Substitutions in a nanobody designed against Giardia SGF29

The target is the SGF29 C-terminal domain-containing protein from Giardia: MQKGQSVVAYVKVPYDDEMCWILANLIEVESTDGTCVVEDIVEEQPNMKRESYRVSSKHVVKFPQRGAEYKAGDRVLAVWYETNTQNWTSILYPATVLQAYPSTSIPSSVVVKLRYDGDPKISYINALWVIAAPEL

The starting nanobody, numbered sequentially rather than by an antibody scheme: EVQLVESGGGVVQPGGSLRLSCAASGSISGISITAWYRQAPGKQRELVALILPFGITDSADSVKGRFTISRVNAKDTVYLQMNSLRPEDTALYYCYMYKNTGYDAKEYWGQGTLVTVSS

Predicted structure:
């Protein structure tokens, strides 16, 4: 991975007790102690400093995962679309793939059918918003 | 609904340049992913370049450093600047846009514009 690369990183945000997976930029590549530094891809307010996190490099994944293929049962993280605000979240949420279209399939859809954990409804989301769930 | 029309394809010599355009019309509010795909004869369709929110762009390894995707602020026109063209880049190039509509999704494909790179 290169400095400036878009990534998904497992971080503890300052205002929450729980760890979450966020969209970020890699600002320091892996150092000898097995950590790297990421910067939140979203600033809270204009001209405010974006939060930076030192994280295990094992908890950083290149984003997007171009050409990734999914199958039913795969555990993934996916970006959520919030209909009330009409915005995509920069946080990714765990889900299970129900159906996807590998690169060899017809029709030409690149949309993944999945269900987010805890959501009774099925979601359809572009594969570019999806990564395989990393092991923690 | 959204309709996509590609233009800018044509015949060019190796090492040449082309700029493809994708004009979107209709209800373009909520388009969050724009991409260029290509399909060469006898081959599978492949992703060429993409642009997402949050300033994220990417391109296939085969075109990295040669092709650049960009868009204007209104999201109604997207460009693919293709430099240092090679015969292997010969393909039908498709514009693709994606819009989420809650739990469902809408995908939009253009009809394609042909690029031929020949010596």
């Amino acid at each position: 991975m290169q400095k400036g690369q878009s990534v998904v990183a497992y971080v503890k945000v300052p205002y929450d007790d729980e760890m979450c997976w966020i969209l970020a930029n890699l600002i320091e590549v892996e150092s000898t102690d097995g950590t790297c530094v990421v910067e939140d891809i979203v600033e809270e307010q204009p001209n405010m400093k974006r939060e930076s996190y030192r994280v295990s490099s094992k908890h950083v994944v290149k984003f997007p995962q171009r050409g990734a293929e999914y199958k039913a049962g795969d555990r993934v993280l996916a970006v959520w679309y919030e209909t009330n605000t009409q915005n995509w979240t920069s946080i990714l949420y765990p889900a299970t793939v129900l159906q996807a279209y590998p690169s060899t399939s017809i029709p030409s859809s690149v949309v993944v059918k999945l269900r987010y954990d805890g959501d009774p409804k099925i979601s359809y989301i572009n594969a570019l918003w999806v990564i395989a769930a990393p092991e923690l | 609904e959204v309709q996509l029309v590609e233009s800018g394809g044509g015949v060019v010599q190796p090492g040449g340049s082309l700029r493809l355009s994708c004009a979107a019309s209709g209800s373009i509010s909520g388009i969050s992913i724009t991409a260029w795909y290509r399909q060469a004869p006898g081959k599978q369709r492949e992703l060429v370049a993409l642009i997402l929110p949050f300033g994220i762009t990417d391109s296939a390894d085969s075109v990295k450093g040669r092709f650049t995707i960009s868009r204007v602020n209104a999201k109604d026109t997207v460009y693919l600047q293709m430099n240092s063209l090679r015969p292997e880049d010969t393909a039908l190039y498709y514009c693709y846009m994606y819009k989420n509509t809650g739990y469902d999704a809408k995908e939009y494909w253009g009809q394609g514009t042909l690029v031929t790179v020949s010596s």

All structures and binding effects here are computational predictions, not measurements.

1. The first variant puts tyrosine in place of Asn100 and serine in place of Gly102, both in CDR3. Asn100 rests against target Tyr81 and Trp88, while Gly102 only grazes target Tyr81 and Thr83. The pair is predicted to impair binding, so the starting design remains the parent. Tyr100 adds contacts with target Tyr124 and Ile125, but binder Ile33 and Leu50 lose packing, which may outweigh the gain.

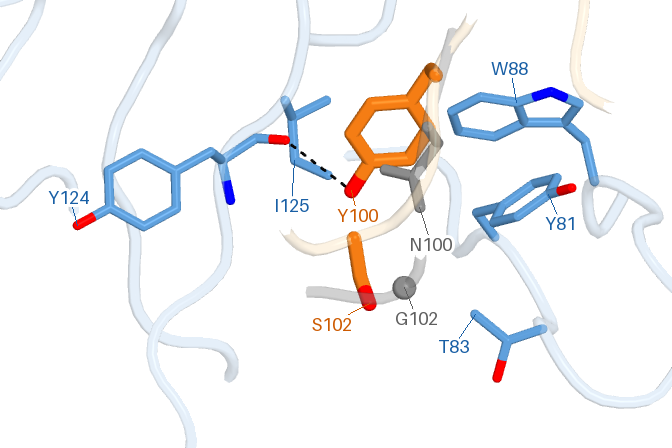
Tyrosine in place of Asn100 and serine in place of Gly102 near target Tyr81, Trp88 and Tyr124, with old side chains gray, new ones orange and target residues blue. Each close-up shows one of several predicted models, with close polar atoms joined by dashes; the text goes by what most predictions agree on, which may be fewer bonds.

2. Threonine goes in place of Ser32 in CDR1, and aspartate in place of Tyr96 in CDR3. Ser32 touches and hydrogen-bonds to target Trp88; Tyr96 contacts target Val110 and hydrogen-bonds to Asn126. This variant is expected to enhance affinity and becomes the parent. The nanobody shifts: Thr32 meets Trp88 without the hydrogen bond, and Asp96 and framework Tyr37 both hydrogen-bond to target Ser108. The new seating may matter more than either side chain.

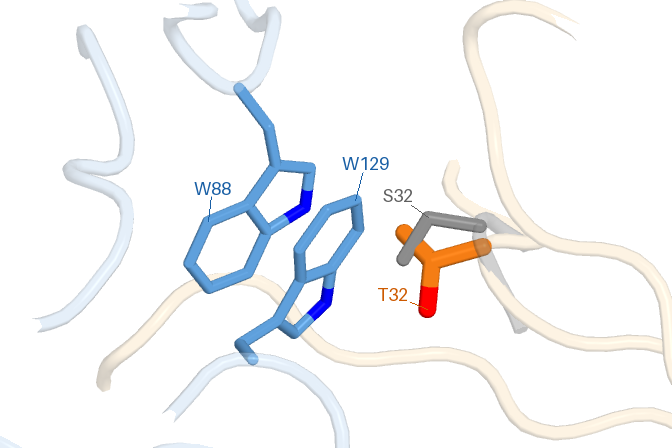
Threonine in place of Ser32, beside target Trp88 and Trp129.

3. Next come valine in place of Ile33 in CDR1 and isoleucine in place of Leu52 in CDR2. Ile33 lies against target Asn126 and Leu128, and Leu52 against target Pro64 and Leu128. The changes are predicted to destabilize the complex and are dropped. Val33 trades Asn126 for target Ser108, and Ile52 moves to target Phe63 and Trp129. Both remain hydrophobic, so shape is the likelier problem.

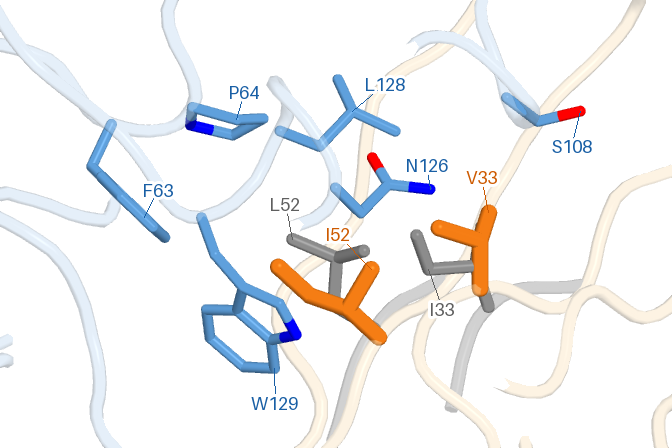
Isoleucine in place of Leu52 and valine in place of Ile33, near target Phe63, Pro64, Leu128 and Trp129.

4. Tyrosine returns in place of Asp96, along with proline in place of Gly102. Asp96 hydrogen-bonds to target Ser108, and Gly102 makes a backbone hydrogen bond with target Tyr124. Together they are predicted to improve binding, and both carry forward. Tyr96 now touches target Ile106. Pro102 keeps the backbone bond and settles against target Tyr81, Trp88 and Ser123. Proline suits aromatic surfaces and may stiffen the loop, though its share of the gain is not isolated.

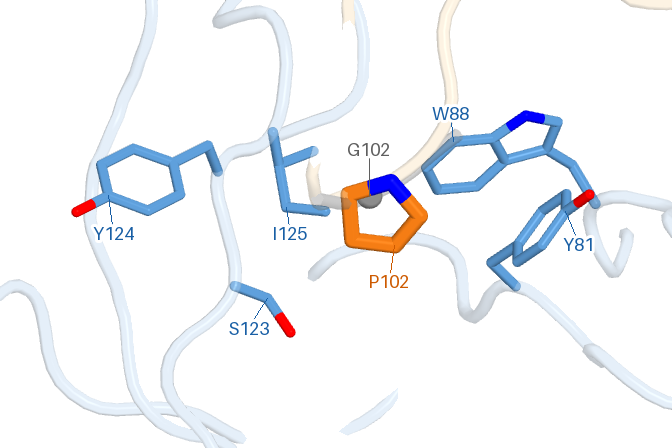
Proline in place of Gly102, among target Tyr81, Trp88, Ser123 and Tyr124.

5. This variant has serine in place of Asp58 in CDR2 and glutamate in place of Tyr103 in CDR3. Asp58 touches target Pro64 and forms a salt bridge with Arg66; Tyr103 only brushes target residues Lys121 to Ser123. It is expected to reduce affinity sharply, and the parent stays. Ser58 offers Arg66 only a neutral hydrogen bond, and Glu103 finds no lasting partner. The lost charge pair is a plausible cause, but either substitution could contribute.

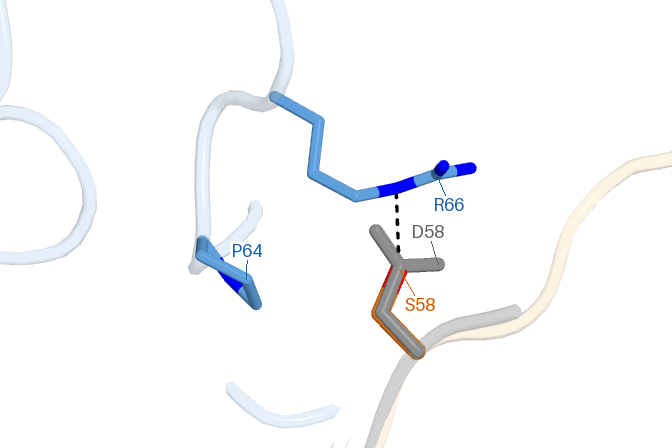
Serine in place of Asp58, beside target Pro64 and Arg66.

6. Alanine goes in place of Ile33, and serine in place of Thr101 in CDR3. Ile33 contacts target Asn126 and Leu128, while Thr101 leans on target Tyr81. Binding is predicted to be severely impaired, and neither change is kept. No reliable bound arrangement emerges, so new contacts cannot be read. Both substitutions remove nonpolar carbon from the interface, which may leave too little to hold the loops against the target.

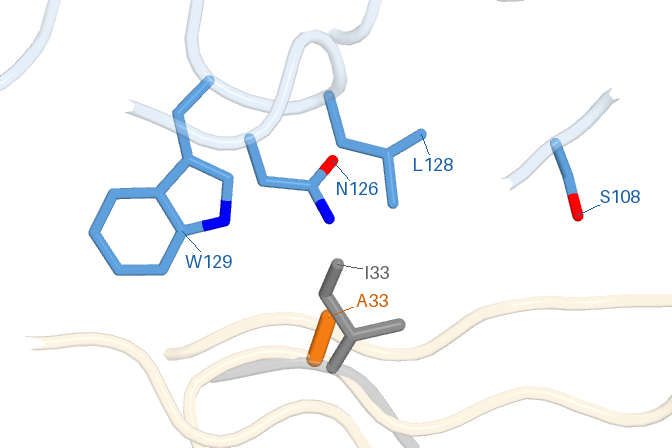
Alanine in place of Ile33, with target Asn126, Leu128 and Trp129.

7. Here the only substitution is leucine in place of Pro53, a CDR2 residue that touches target Trp129. It is predicted to stabilize the complex, giving a new parent. Leu53 reaches both target Trp88 and Trp129, while binder Ile33, Leu52 and Phe54 each gain a contact. The longer hydrophobic side chain probably fills the space by the two tryptophans better and helps seat its neighbors.

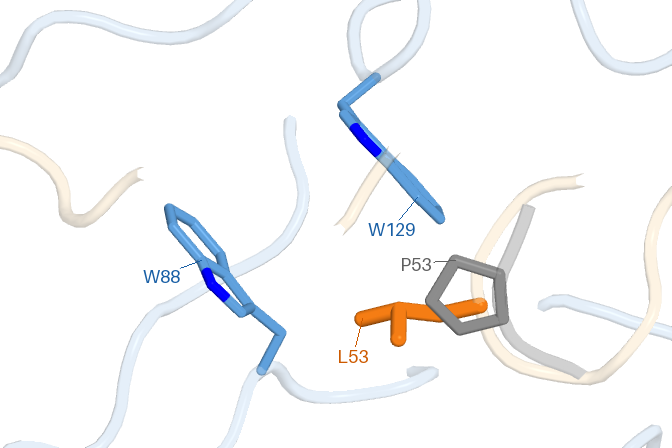
Leucine in place of Pro53, with target Trp88 and Trp129.

8. Valine in place of Phe54 in CDR2 is combined with tyrosine in place of Pro102. Phe54 nestles among target Leu23, Ile41, Val42, Thr89, Ser90 and Trp129. Pro102 contacts target Tyr81, Trp88, Ser123 and Ile125, with its backbone bonded to Tyr124. A large reduction in affinity is expected, so the parent is retained. The nanobody moves, Val54 reaches only the target's two tryptophans Trp88 and Trp129, and Tyr102 makes just glancing contacts. Valine is probably too short to fill the phenylalanine's site.

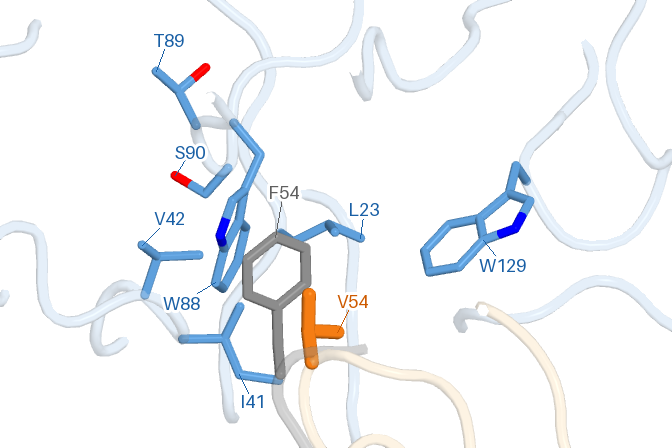
Valine in place of Phe54, near target Leu23, Ile41, Val42, Trp88 and Trp129.

9. Tyrosine in place of Pro102 is now tried alone, at the same site by target Tyr81, Trp88 and Tyr124. It is predicted to impair binding and is set aside. Tyr102 lies against target Tyr81, Thr83 and Lys121, giving up Trp88 and the backbone bond to Tyr124. The bulky ring apparently cannot sit where proline does. The penalty is smaller than in variant 8, suggesting that Val54 adds a cost there.

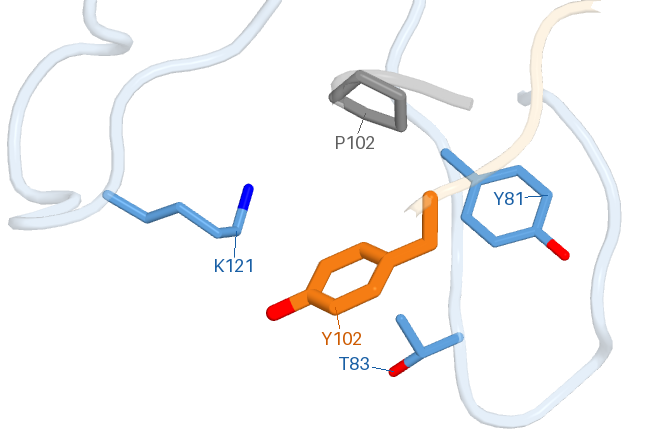
Tyrosine in place of Pro102, with the old binder laid onto the new pose, near target Tyr81, Thr83 and Lys121.

10. Arginine goes in place of Asp58, the salt-bridge partner of target Arg66. This is predicted to destabilize the complex greatly, and Asp58 stays. Arg58 hydrogen-bonds to the backbone of target Pro64 but brings a positive charge next to Arg66. Binder Asp61 pairs with Arg66 instead, evidently without compensating. Read with variant 5, this suggests that position 58 needs its negative charge.

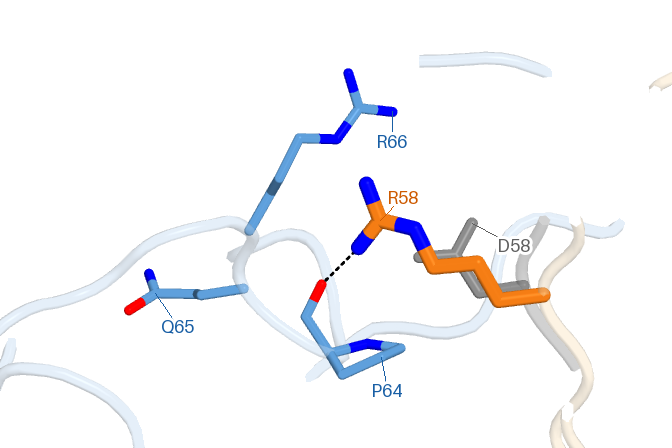
Arginine in place of Asp58, beside target Pro64, Gln65 and Arg66.

11. The substitutions are phenylalanine in place of Leu50 in CDR2 and arginine in place of Glu107 in CDR3. Leu50 touches target Leu128; Glu107 has no consistent target contact. The variant is expected to reduce affinity markedly and is discarded. Phe50 extends to target Pro64 and Arg66, and Arg107 just skims target Val111. Binder Ile33, Leu47 and Leu52 each lose a contact, so the larger ring may crowd them, though the charge reversal could also matter.

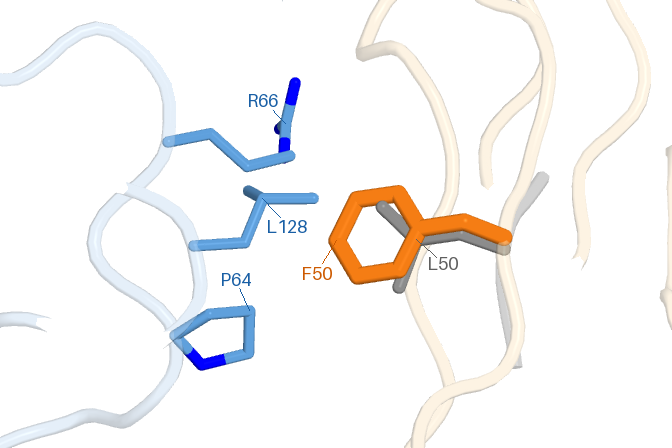
Phenylalanine in place of Leu50, near target Pro64, Arg66 and Leu128.

12. Proline in place of Ile33 accompanies lysine in place of Tyr103. Ile33 contacts target Asn126, Leu128 and Trp129, while Tyr103 lightly touches target Lys121 and Ile122. The pair is predicted to impair binding badly, leaving the parent unchanged. Pro33 misses Trp129, Lys103 makes no persistent contact, and binder Thr101 and Pro102 lose packing. Both loops seem less well seated, but the two effects cannot be separated.

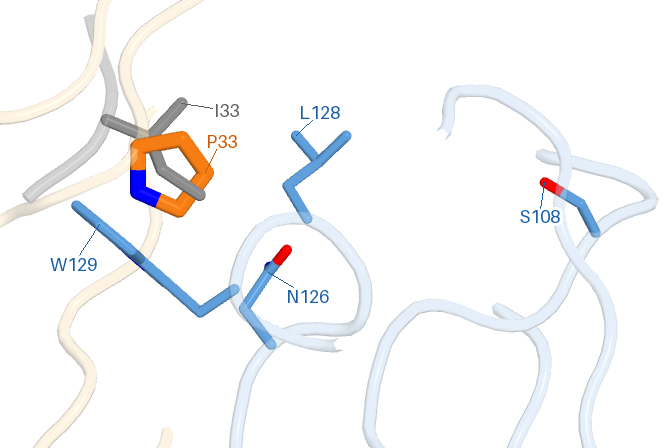
Proline in place of Ile33, near target Asn126, Leu128 and Trp129.

13. Tyrosine goes in place of both Phe54 and Pro102. Phe54 occupies the site around target Leu23, Ile41 and Val42, and Pro102 sits by target Tyr81 and Trp88. Strong destabilization is predicted, and the variant is not kept. Tyr54 hydrogen-bonds to the backbone of target Trp88 but loses Thr89 and Trp129, while Tyr102 again lacks the bond to target Tyr124. As this fares worse than Tyr102 alone, the hydroxyl at position 54 probably suits this largely nonpolar site poorly.

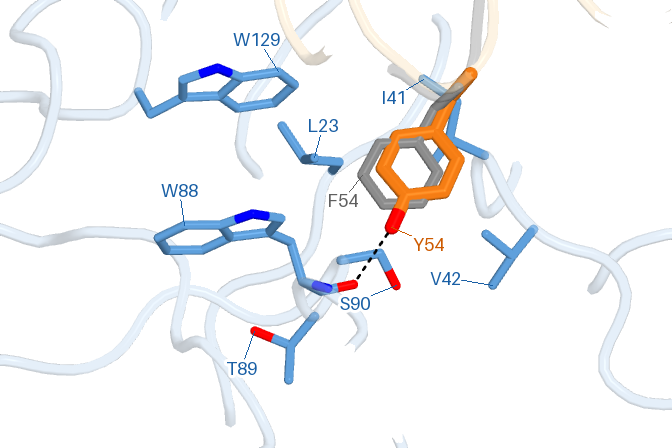
Tyrosine in place of Phe54, among target Leu23, Ile41, Val42, Trp88 and Ser90.

14. This variant carries lysine in place of Leu52, which rests on target Pro64 and Trp129. Affinity is expected to fall steeply, so leucine remains. The complex has no dependable predicted arrangement. The likely reason is the cost of burying a charge against a hydrophobic patch.

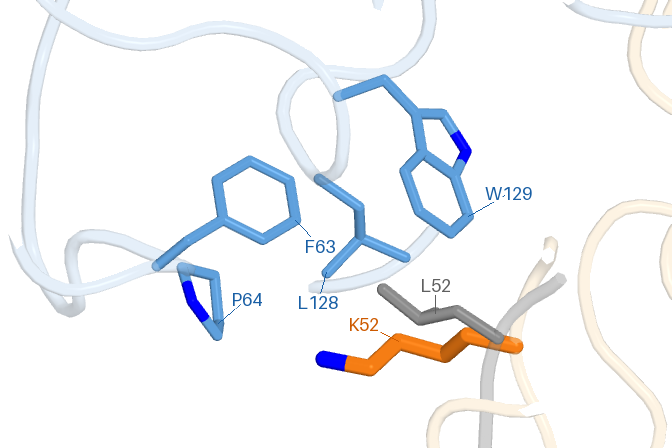
Lysine in place of Leu52, with target Phe63, Pro64, Leu128 and Trp129.

15. Tyrosine goes in place of Thr32, which touches target Trp88 and Trp129. The substitution is predicted to impair binding, and the parent stands. Tyr32 keeps only Trp88, and binder Pro102 loses both its contact with target Ser123 and its backbone bond to Tyr124. A large ring here may push CDR3 out of position.

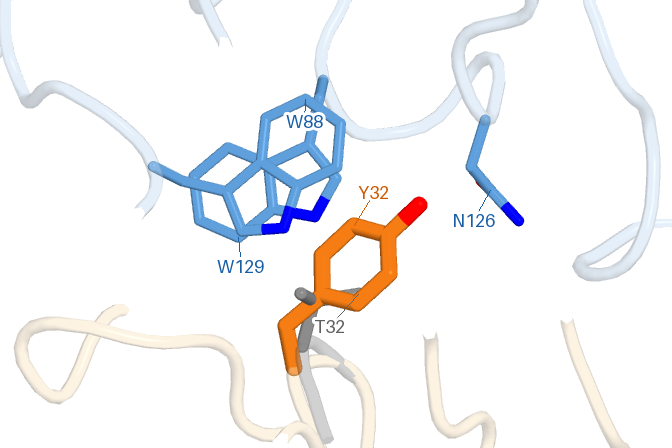
Tyrosine in place of Thr32, near target Trp88, Asn126 and Trp129.

The best design overall is variant 7, with threonine in place of Ser32, leucine in place of Pro53 and proline in place of Gly102. It is predicted to bind far better than the starting nanobody, through a confidently modelled interface: EVQLVESGGGVVQPGGSLRLSCAASGSISGITITAWYRQAPGKQRELVALILLFGITDSADSVKGRFTISRVNAKDTVYLQMNSLRPEDTALYYCYMYKNTPYDAKEYWGQGTLVTVSS

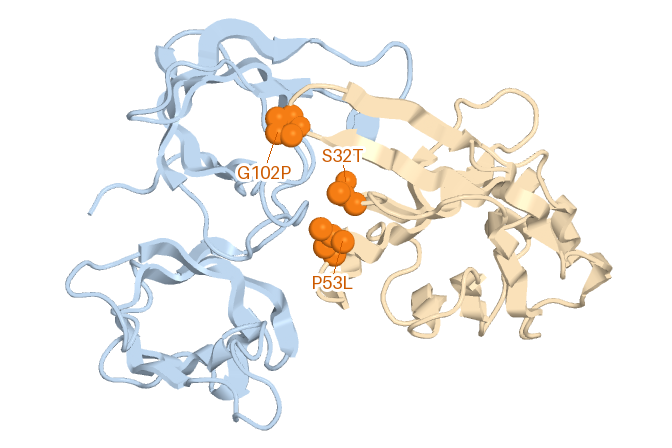
The whole final complex, with the target pale blue, the binder pale orange and the side chains that differ from the start as orange spheres.

The predictions favor a closely fitted hydrophobic surface around target Trp88, Leu128 and Trp129. On the binder, that means compact Thr32 and aliphatic Ile33, Leu50, Leu52 and Leu53, with the clearest evidence at positions 32, 52 and 53. Phe54 supplies a nonpolar ring for the site at target Leu23, Ile41 and Val42, with binder Ile56 alongside. Two polar features complete the interface: an acidic residue at 58 facing target Arg66, and the backbone bond from Pro102 to target Tyr124, with the proline ring against target Tyr81 and Trp88.

The predictions argue against positive charge at binder positions 52 and 58, tyrosine at 32 or 102, and probably shrinking Phe54 or adding a hydroxyl to it. Replacing Ile33, enlarging Leu50 and putting a charge at 103 also look unfavorable, though each was tried only alongside another substitution.